Side-chain changes in a minibinder against a CENP-V/GFA domain-containing protein

The target is a CENP-V/GFA domain-containing protein from Gammaproteobacteria.

Target sequence: MLSGSCLCGAVSYEIDAPIESASHCHCSQCRKAHGAAFATYGKVRREAFRYVAGADAVAEYHSSPGVTRTFCRHCGSNLQWLGGNEDPTYTSIALGTLDSPLPSVAQRHIYVGSKADWYVIADDLPQEHQY

Starting minibinder: GRERIYELIMNADYEDEEAIRRVYDEILEEISKAPAEEQLDIGYEFQLIMYIQYEQAIAAGASPEVIALHRKRFNLMYHVSQELADRRDAALRQ

The predicted pose of the binder on its target:
Amino acid sequence: MLSGSCLCGAVSYEIDAPIESASHCHCSQCRKAHGAAFATYGKVRREAFRYVAGADAVAEYHSSPGVTRTFCRHCGSNLQWLGGNEDPTYTSIALGTLDSPLPSVAQRHIYVGSKADWYVIADDLPQEHQY
Amino acid sequence: GRERIYELIMNADYEDEEAIRRVYDEILEEISKAPAEEQLDIGYEFQLIMYIQYEQAIAAGASPEVIALHRKRFNLMYHVSQELADRRDAALRQ
């Protein structure tokens, strides 16, 4: 059982399955949405993810056709990424909101062609460009 | 034009990674013929069209293979639109 929460604590969730992989997304929308060099999302079975408090505080932003970003309306913490290109049996969780330990997960950088010019990737993780 | 973009999306071989990379580049090249301020809107136009087709296939009870094809078409245009958004944002930083 994994758990997480937003910055202010109003929203919390539980995950009853492993996080199968994580992506560090360098696309410009992720950089703007998170105010960061990249956004990290963990992939998990949709049926294993549930809000346990504050679901009514979860807001949506439809950032492009068929893509929704959810966040806490009170503190702004990003929560889920939902896109029509994702297998609907999975969901993507903003991994910075995870409270449980996660000592090992397969990780990769994606959209590195859009990486912020002020950031240098210094790890040896796999890197994927857009197409 | 738009007819060419649609043809590229619909006729692509989504099982061939090299073919899809060429189609992605061809779509970007075709969109680049439009004025810069219109390019992202064109990308989103086709992304929306593909999303609607995907949703319609689900509602019609299409086979998993047909639904997966529509998801791949949406995914192609999602990536094209992300690149166009990145280009616009890079231009604004200058």
């Amino acid at each position: 059982m994994l758990s997480g929460s937003c910055l202010c604590g109003a929203v919390s969730y539980e995950i009853d399955a492993p996080i199968e992989s994580a992506s560090h997304c360098h696309c410009s929308q992720c950089r703007k949405a998170h105010g960061a060099a990249f956004a990290t999302y963990g992939k998990v079975r949709r049926e294993a993810f549930r809000y346990v408090a504050g679901a009514d505080a979860v807001a949506e932003y439809h950032s492009s056709p068929g893509v929704t970003r959810t966040f806490c309306r009170h503190c702004g913490s990003n929560l889920q990424w939902l896109g029509g290109n994702e297998d609907p049996t999975y969901t993507s969780i903003a991994l910075g909101t995870l409270d449980s330990p996660l000592p090992s997960v397969a990780q990769r950088h994606i959209y590195v062609g859009s990486k912020a010019d002020w950031y240098v990737i210094a790890d040896d993780l796999p890197q994927e460009h857009q197409y | 034009g738009r007819e060419r973009i649609y043809e590229l999306i619909m006729n692509a071989d989504y099982e061939d990674e090299e073919a899809i990379r060429r189609v992605y580049d061809e779509i970007l090249e075709e969109i680049s013929k439009a004025p810069a301020e219109e390019q992202l809107d064109i990308g989103y136009e086709f992304q929306l069209i593909m999303y609607i087709q995907y949703e319609q296939a689900i509602a019609a009870g299409a086979s998993p293979e047909v639904i997966a094809l529509h998801r791949k078409r949406f995914n192609l245009m999602y990536h094209v639109s992300q690149e166009l958004a990145d280009r616009r944002d890079a231009a604004l930083r200058q």

All structures and binding effects described here are computed rather than measured, and they may be mistaken.

The first design makes the changes Glu83Gln and Asp86His in the binder's fourth helix, where Glu83 grazes target Gln130 and Asp86 hydrogen-bonds to target Ser28, Ser114 and Gln130. Predicted affinity holds level, and the starting sequence remains the running best. Gln83 has no lasting contact and His86 keeps only target Ser114, suggesting that the aspartate's other bonds add little.

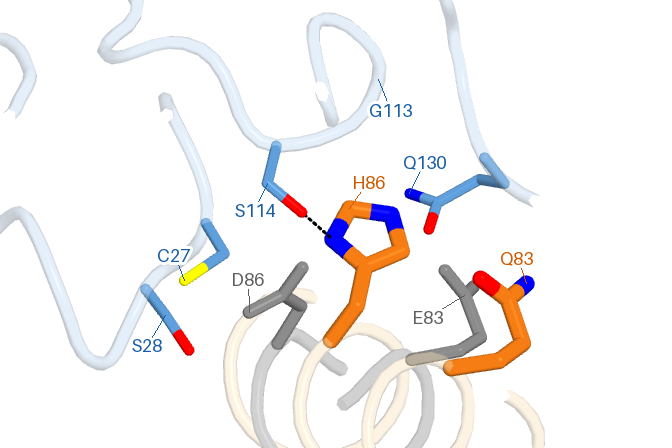
Asp86His and Glu83Gln, with old side chains in gray, new ones in orange, and target residues including Ser28, Ser114 and Gln130 in blue. Throughout, dashed lines are the polar contacts of just the one model drawn; a bond that most other predictions lack is treated as absent in the text.

The next design pairs Gln47Thr, in the third helix, with Asn75Ala, in the fourth. Gln47 hydrogen-bonds to the target's Ser64 and Pro65 backbone, and Asn75 to its Asn85 and Tyr131. Predicted affinity falls sharply, and both changes are dropped. Thr47 merely rests against target Pro65, while Ala75 hardly reaches target Asn85. The shorter side chains probably cost important hydrogen bonds, though their separate effects are unknown.

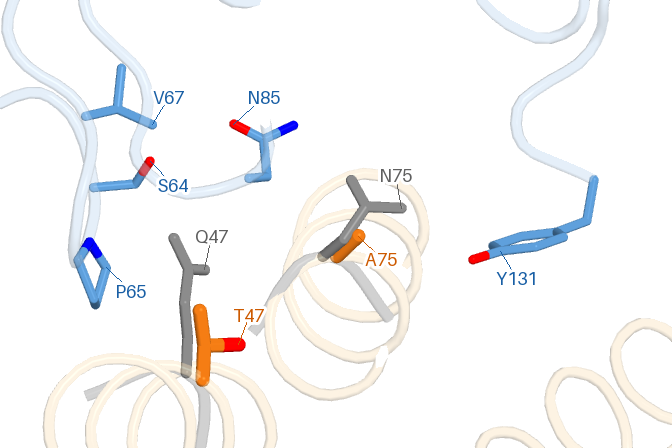
Gln47Thr and Asn75Ala beside target Ser64, Pro65, Asn85 and Tyr131.

Tyr78His alters a fourth-helix ring that lies against target Val67, Trp81 and Tyr111. Predicted affinity is much the same, so tyrosine stays. The smaller histidine only brushes these residues, which implies that filling this hydrophobic patch is not essential.

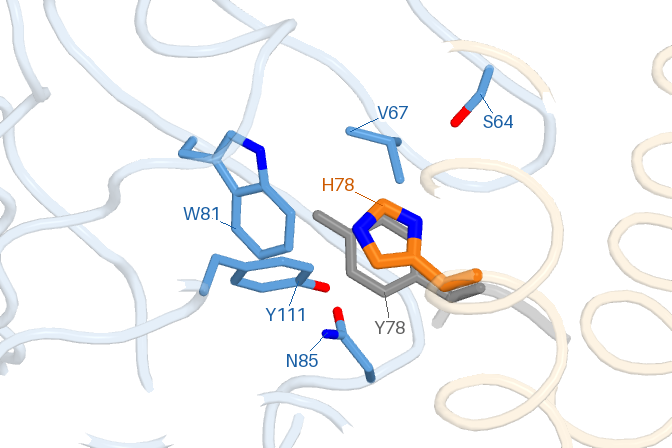
Tyr78His among target Val67, Trp81 and Tyr111.

Arg21Glu and Tyr44Ala come together. Arg21, in the second helix, leans on target Tyr131; Tyr44, in the third, hydrogen-bonds to target Gln29 and covers target Ser64 and Pro65. Predicted affinity falls, and the pair is discarded. Glu21 has no stable partner, and Ala44 retains only target Pro65. Losing either the arginine's contact or the tyrosine's ring and hydroxyl could be responsible.

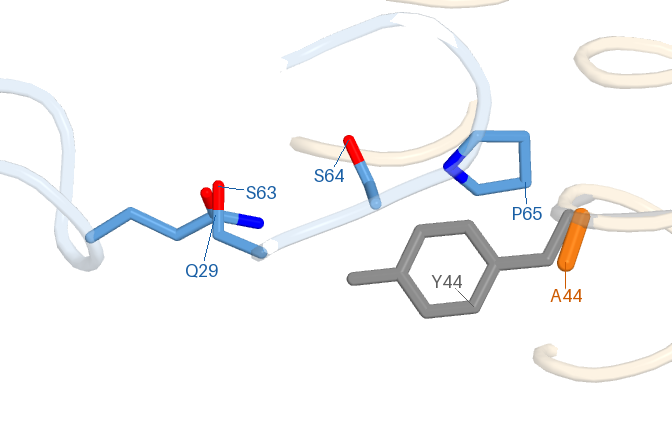
Tyr44Ala near target Gln29, Ser64 and Pro65.

Tyr54Trp enlarges a third-helix ring resting on target Gly84, while Glu83Met replaces the glutamate that skims target Gln130. With predicted affinity steady, neither is kept. Trp54 reaches target Pro88 as well as Gly84, and Met83 makes no persistent contact. Extra hydrophobic surface here appears to bring little.

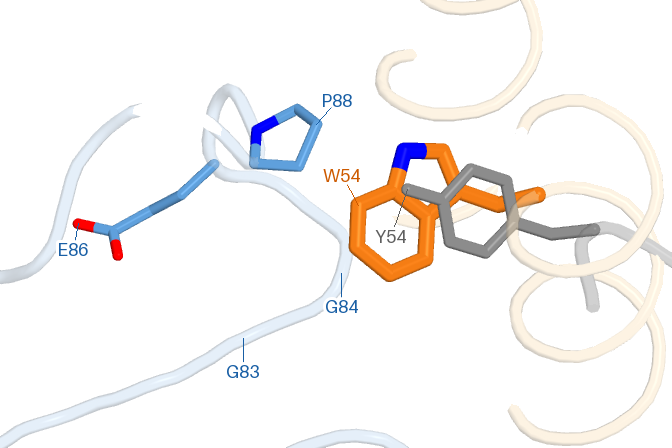
Tyr54Trp with target Gly84, Glu86 and Pro88.

Tyr24Pro replaces a second-helix residue touching target Tyr131, and Phe74Tyr adds a hydroxyl to a fourth-helix ring lying across target Pro65, Gly66, Gly84 and Asn85. Predicted affinity hardly moves, and the running best stands. Tyr74 gains a hydrogen bond to the target's Pro65 backbone, but Pro24 loses contact and binder Asn75 loses its bond to target Asn85. These effects may cancel, or each may be small.

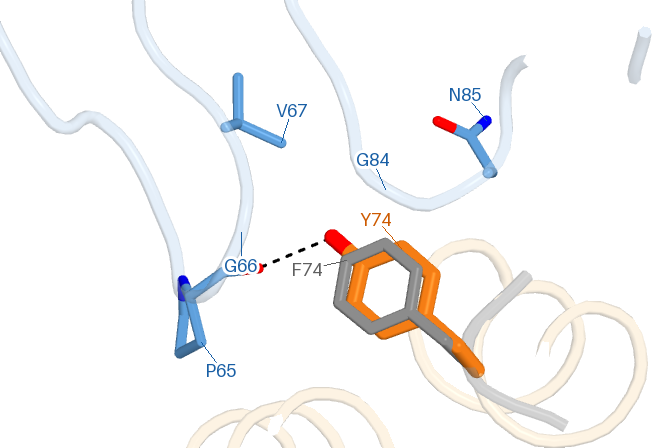
Phe74Tyr against target Pro65, Gly66, Gly84 and Asn85.

His79Gln and Gln82His lie about a turn apart on the fourth helix. His79 hydrogen-bonds to target Tyr111 and touches target Tyr131, while Gln82 bonds to target Gln29 and also touches Tyr111. Predicted affinity rises, making this design the running best. Gln79 contacts both target tyrosines and bonds to the backbone of Tyr131; His82 sits against target Cys27, Gln29 and Tyr111. The backbone bond or the ring's broader contact could explain the gain, which comes although binder Asp86 loses its bond to target Ser28.

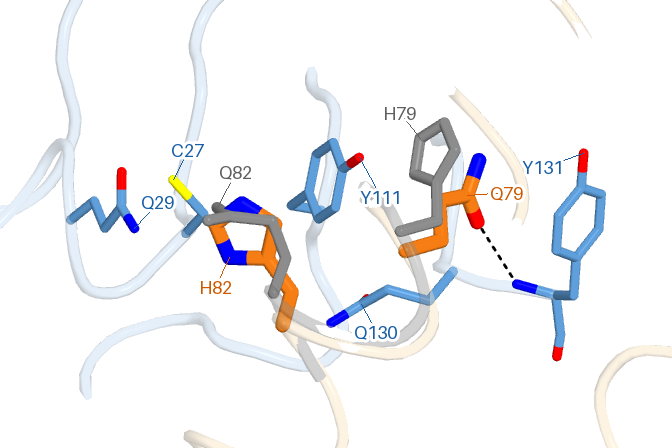
His79Gln and Gln82His with target Cys27, Gln29, Tyr111 and Tyr131.

On this background, Tyr51Leu replaces a third-helix ring covering target Gly66 and Gly84, and Gln79Lys replaces the amide bonded to target Tyr131. The result is a fall in predicted affinity, so neither is retained. Leu51 meets target Pro65 and Gly66, and Lys79 touches both target tyrosines without a hydrogen bond. Binder Leu76 and Tyr78 also part from target Tyr131 and Tyr111, respectively. The missing bond and the altered packing are both plausible causes.

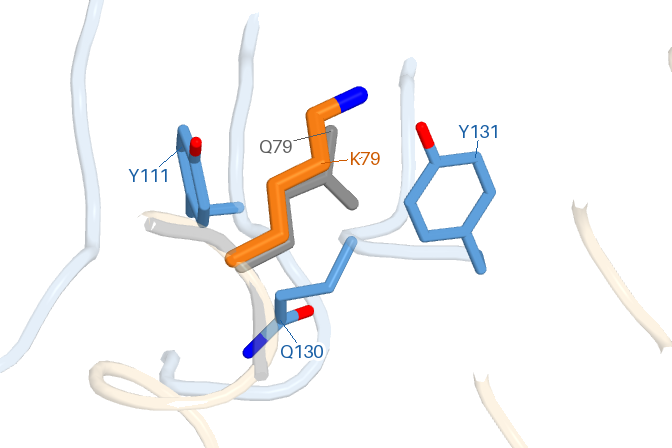
Gln79Lys beside target Tyr111, Gln130 and Tyr131.

Phe74Tyr is then made alone, at a phenylalanine now touching target Gly66, Gly84 and Asn85. Predicted affinity is essentially unchanged, and phenylalanine remains. Tyr74 again bonds to the target's Pro65 backbone, while binder Arg71 loses contact with target Asp87. The new bond may only repay the cost of taking the hydroxyl out of water.

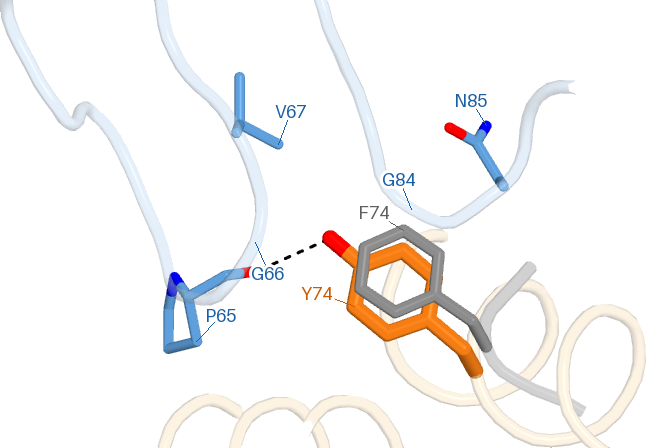
Phe74Tyr near target Pro65, Gly66, Gly84 and Asn85.

Another design combines Arg21Phe with Tyr54Phe. In the running best, Arg21 touches target Tyr131, and Tyr54 both rests on target Gly84 and hydrogen-bonds to the backbone of target Glu86. Predicted affinity falls steeply, and the design is set aside. Phe54 keeps the glycine contact but has no hydroxyl for the bond. Phe21 disengages, and binder Ile20, Leu76 and Tyr78 lose contacts with the target's tyrosines, so the damage could arise at either site.

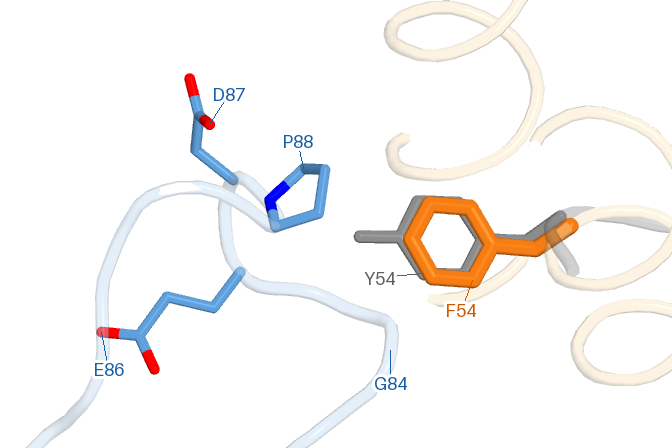
Tyr54Phe with target Gly84, Glu86, Asp87 and Pro88.

Ile58Gln changes a third-helix residue that has no consistent contact with the target. There is no real shift in predicted affinity, and isoleucine is kept. Gln58 just grazes target Pro88, probably too lightly to matter.

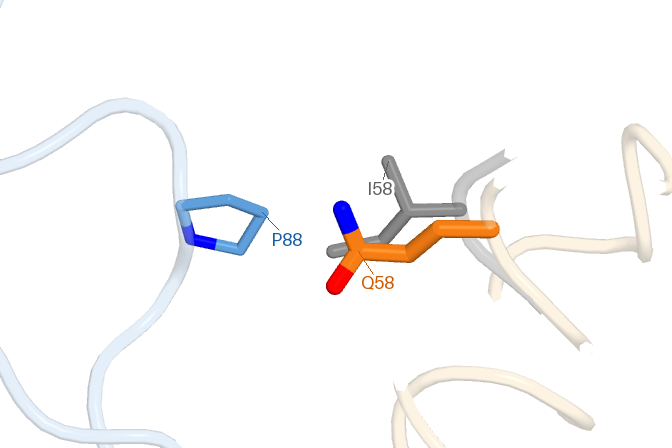
Ile58Gln next to target Pro88.

Gln79Asn shortens the side chain that lies against target Tyr111 and Tyr131 and bonds to the latter's backbone. Predicted affinity rises, and Asn79 enters the running best. It hydrogen-bonds to target Tyr111 and touches target Gln130 as well as both tyrosines, although binder Arg21 and His82 each lose a tyrosine contact. Since the original histidine also bonds to Tyr111, the advantage likely lies in how the compact amide fits, beyond the bond itself.

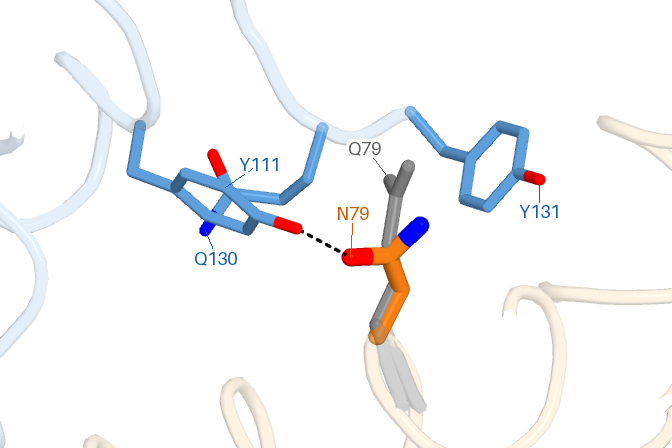
Gln79Asn among target Tyr111, Gln130 and Tyr131.

Tyr54Arg is next combined with Phe74Tyr. Here Tyr54 touches only target Gly84, and Phe74 spans target Pro65, Gly66, Gly84 and Asn85. The pair brings a rise in predicted affinity and is carried forward. Both residues keep those contacts, while Arg54 hydrogen-bonds to the target backbone at Gly84 and Glu86, and Tyr74 at Pro65. Arginine's long reach and multiple donors plausibly suit exposed loop carbonyls. The earlier neutrality of Phe74Tyr hints that Arg54 matters more, but the arginine is not tested alone.

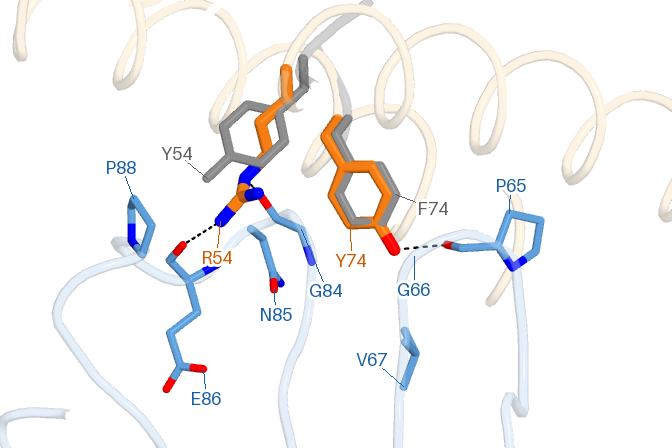
Tyr54Arg and Phe74Tyr with target Pro65, Gly84, Asn85 and Glu86.

Leu48Glu puts a charge where the third helix touches target Pro65, and His82Gln removes the ring lying on target Cys27 and Gln29. Predicted affinity stays level, leaving the running best in place. Glu48 still meets the proline, and Gln82 touches target Tyr111 instead. Binder Ile20, Arg21 and Tyr24 leave target Tyr131 as Tyr24 bonds to target Gln130, apparently an even exchange.

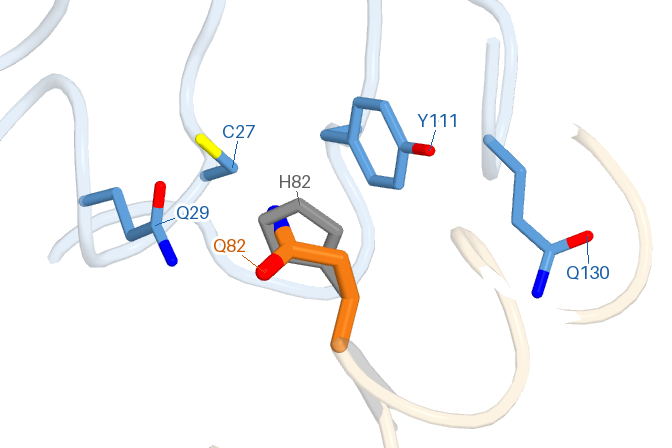
His82Gln near target Cys27, Gln29, Tyr111 and Gln130.

Leu48Ala with His82Gln replaces the same leucine on target Pro65 and the same histidine on target Cys27 and Gln29. Again predicted affinity is little altered, and neither change is adopted. Ala48 still reaches the proline, Gln82 meets target Tyr111, and the second helix trades contacts much as before. Position 48 thus seems tolerant, and histidine at 82 dispensable in this background.

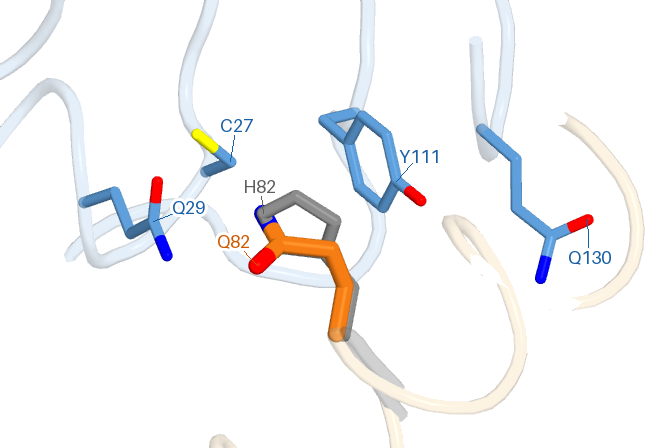
His82Gln beside target Cys27, Gln29, Tyr111 and Gln130.

Arg71Asn and Tyr74Ser shorten two fourth-helix residues. Arg71 lies along target Asn85 and Asp87, while Tyr74 bonds to the target's Pro65 backbone and covers its Gly66, Gly84 and Asn85. Predicted affinity falls, and the running best is retained. Asn71 only skims the target loop from Gly84 to Pro88, and Ser74 touches just Asn85 within it. Short side chains probably cannot reach across these loops, though either change could dominate.

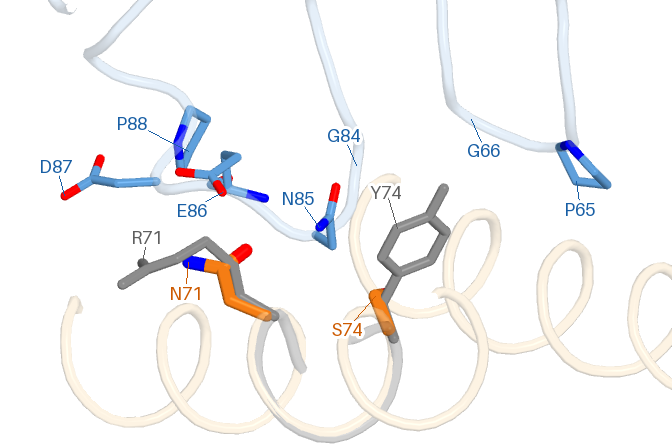
Arg71Asn and Tyr74Ser with target Pro65, Gly66, Gly84, Asn85 and Asp87.

The best design overall carries Tyr54Arg, Phe74Tyr, His79Asn and Gln82His, and its predicted affinity is far above that of the start, with a confidently modelled interface.

Final sequence: GRERIYELIMNADYEDEEAIRRVYDEILEEISKAPAEEQLDIGYEFQLIMYIQREQAIAAGASPEVIALHRKRYNLMYNVSHELADRRDAALRQ

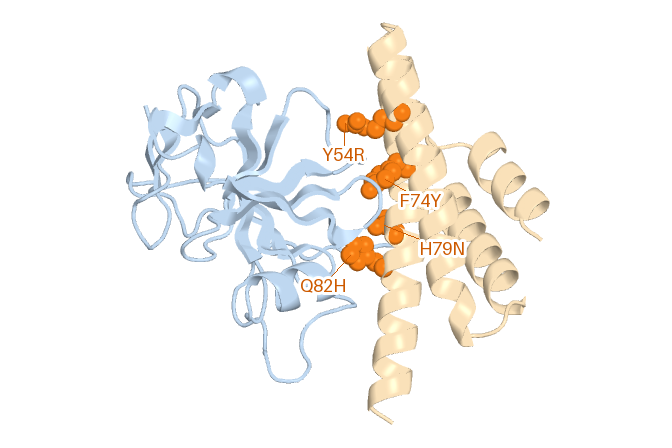
The final complex, with the target in pale blue, the binder in pale orange and side chains that differ from the start as orange spheres.

Against this target, the predictions favor a binder whose third and fourth helices combine hydrogen bonds to loops with rings laid over glycines. The clearest preference is for a compact amide, Asn79, against target Tyr111, Gln130 and Tyr131. Paired changes support, less directly, the amides Gln47 and Asn75, a long donor at 54 facing the backbone of target Gly84 and Glu86, a long side chain at 71, and aromatic rings at 44, 51 and 74, with phenylalanine and tyrosine comparable at 74.

Binder positions 24, 48, 58, 78, 82, 83 and 86 appear to tolerate the substitutions tried, and an added contact does not by itself raise predicted affinity. The predictions weigh most heavily against shortening Gln47 and Asn75 together and against placing phenylalanine at both 21 and 54. They also disfavor the pairs that trade a ring at 44, 51 or 74 for a smaller side chain while placing glutamate at 21, lysine at 79 or asparagine at 71, respectively.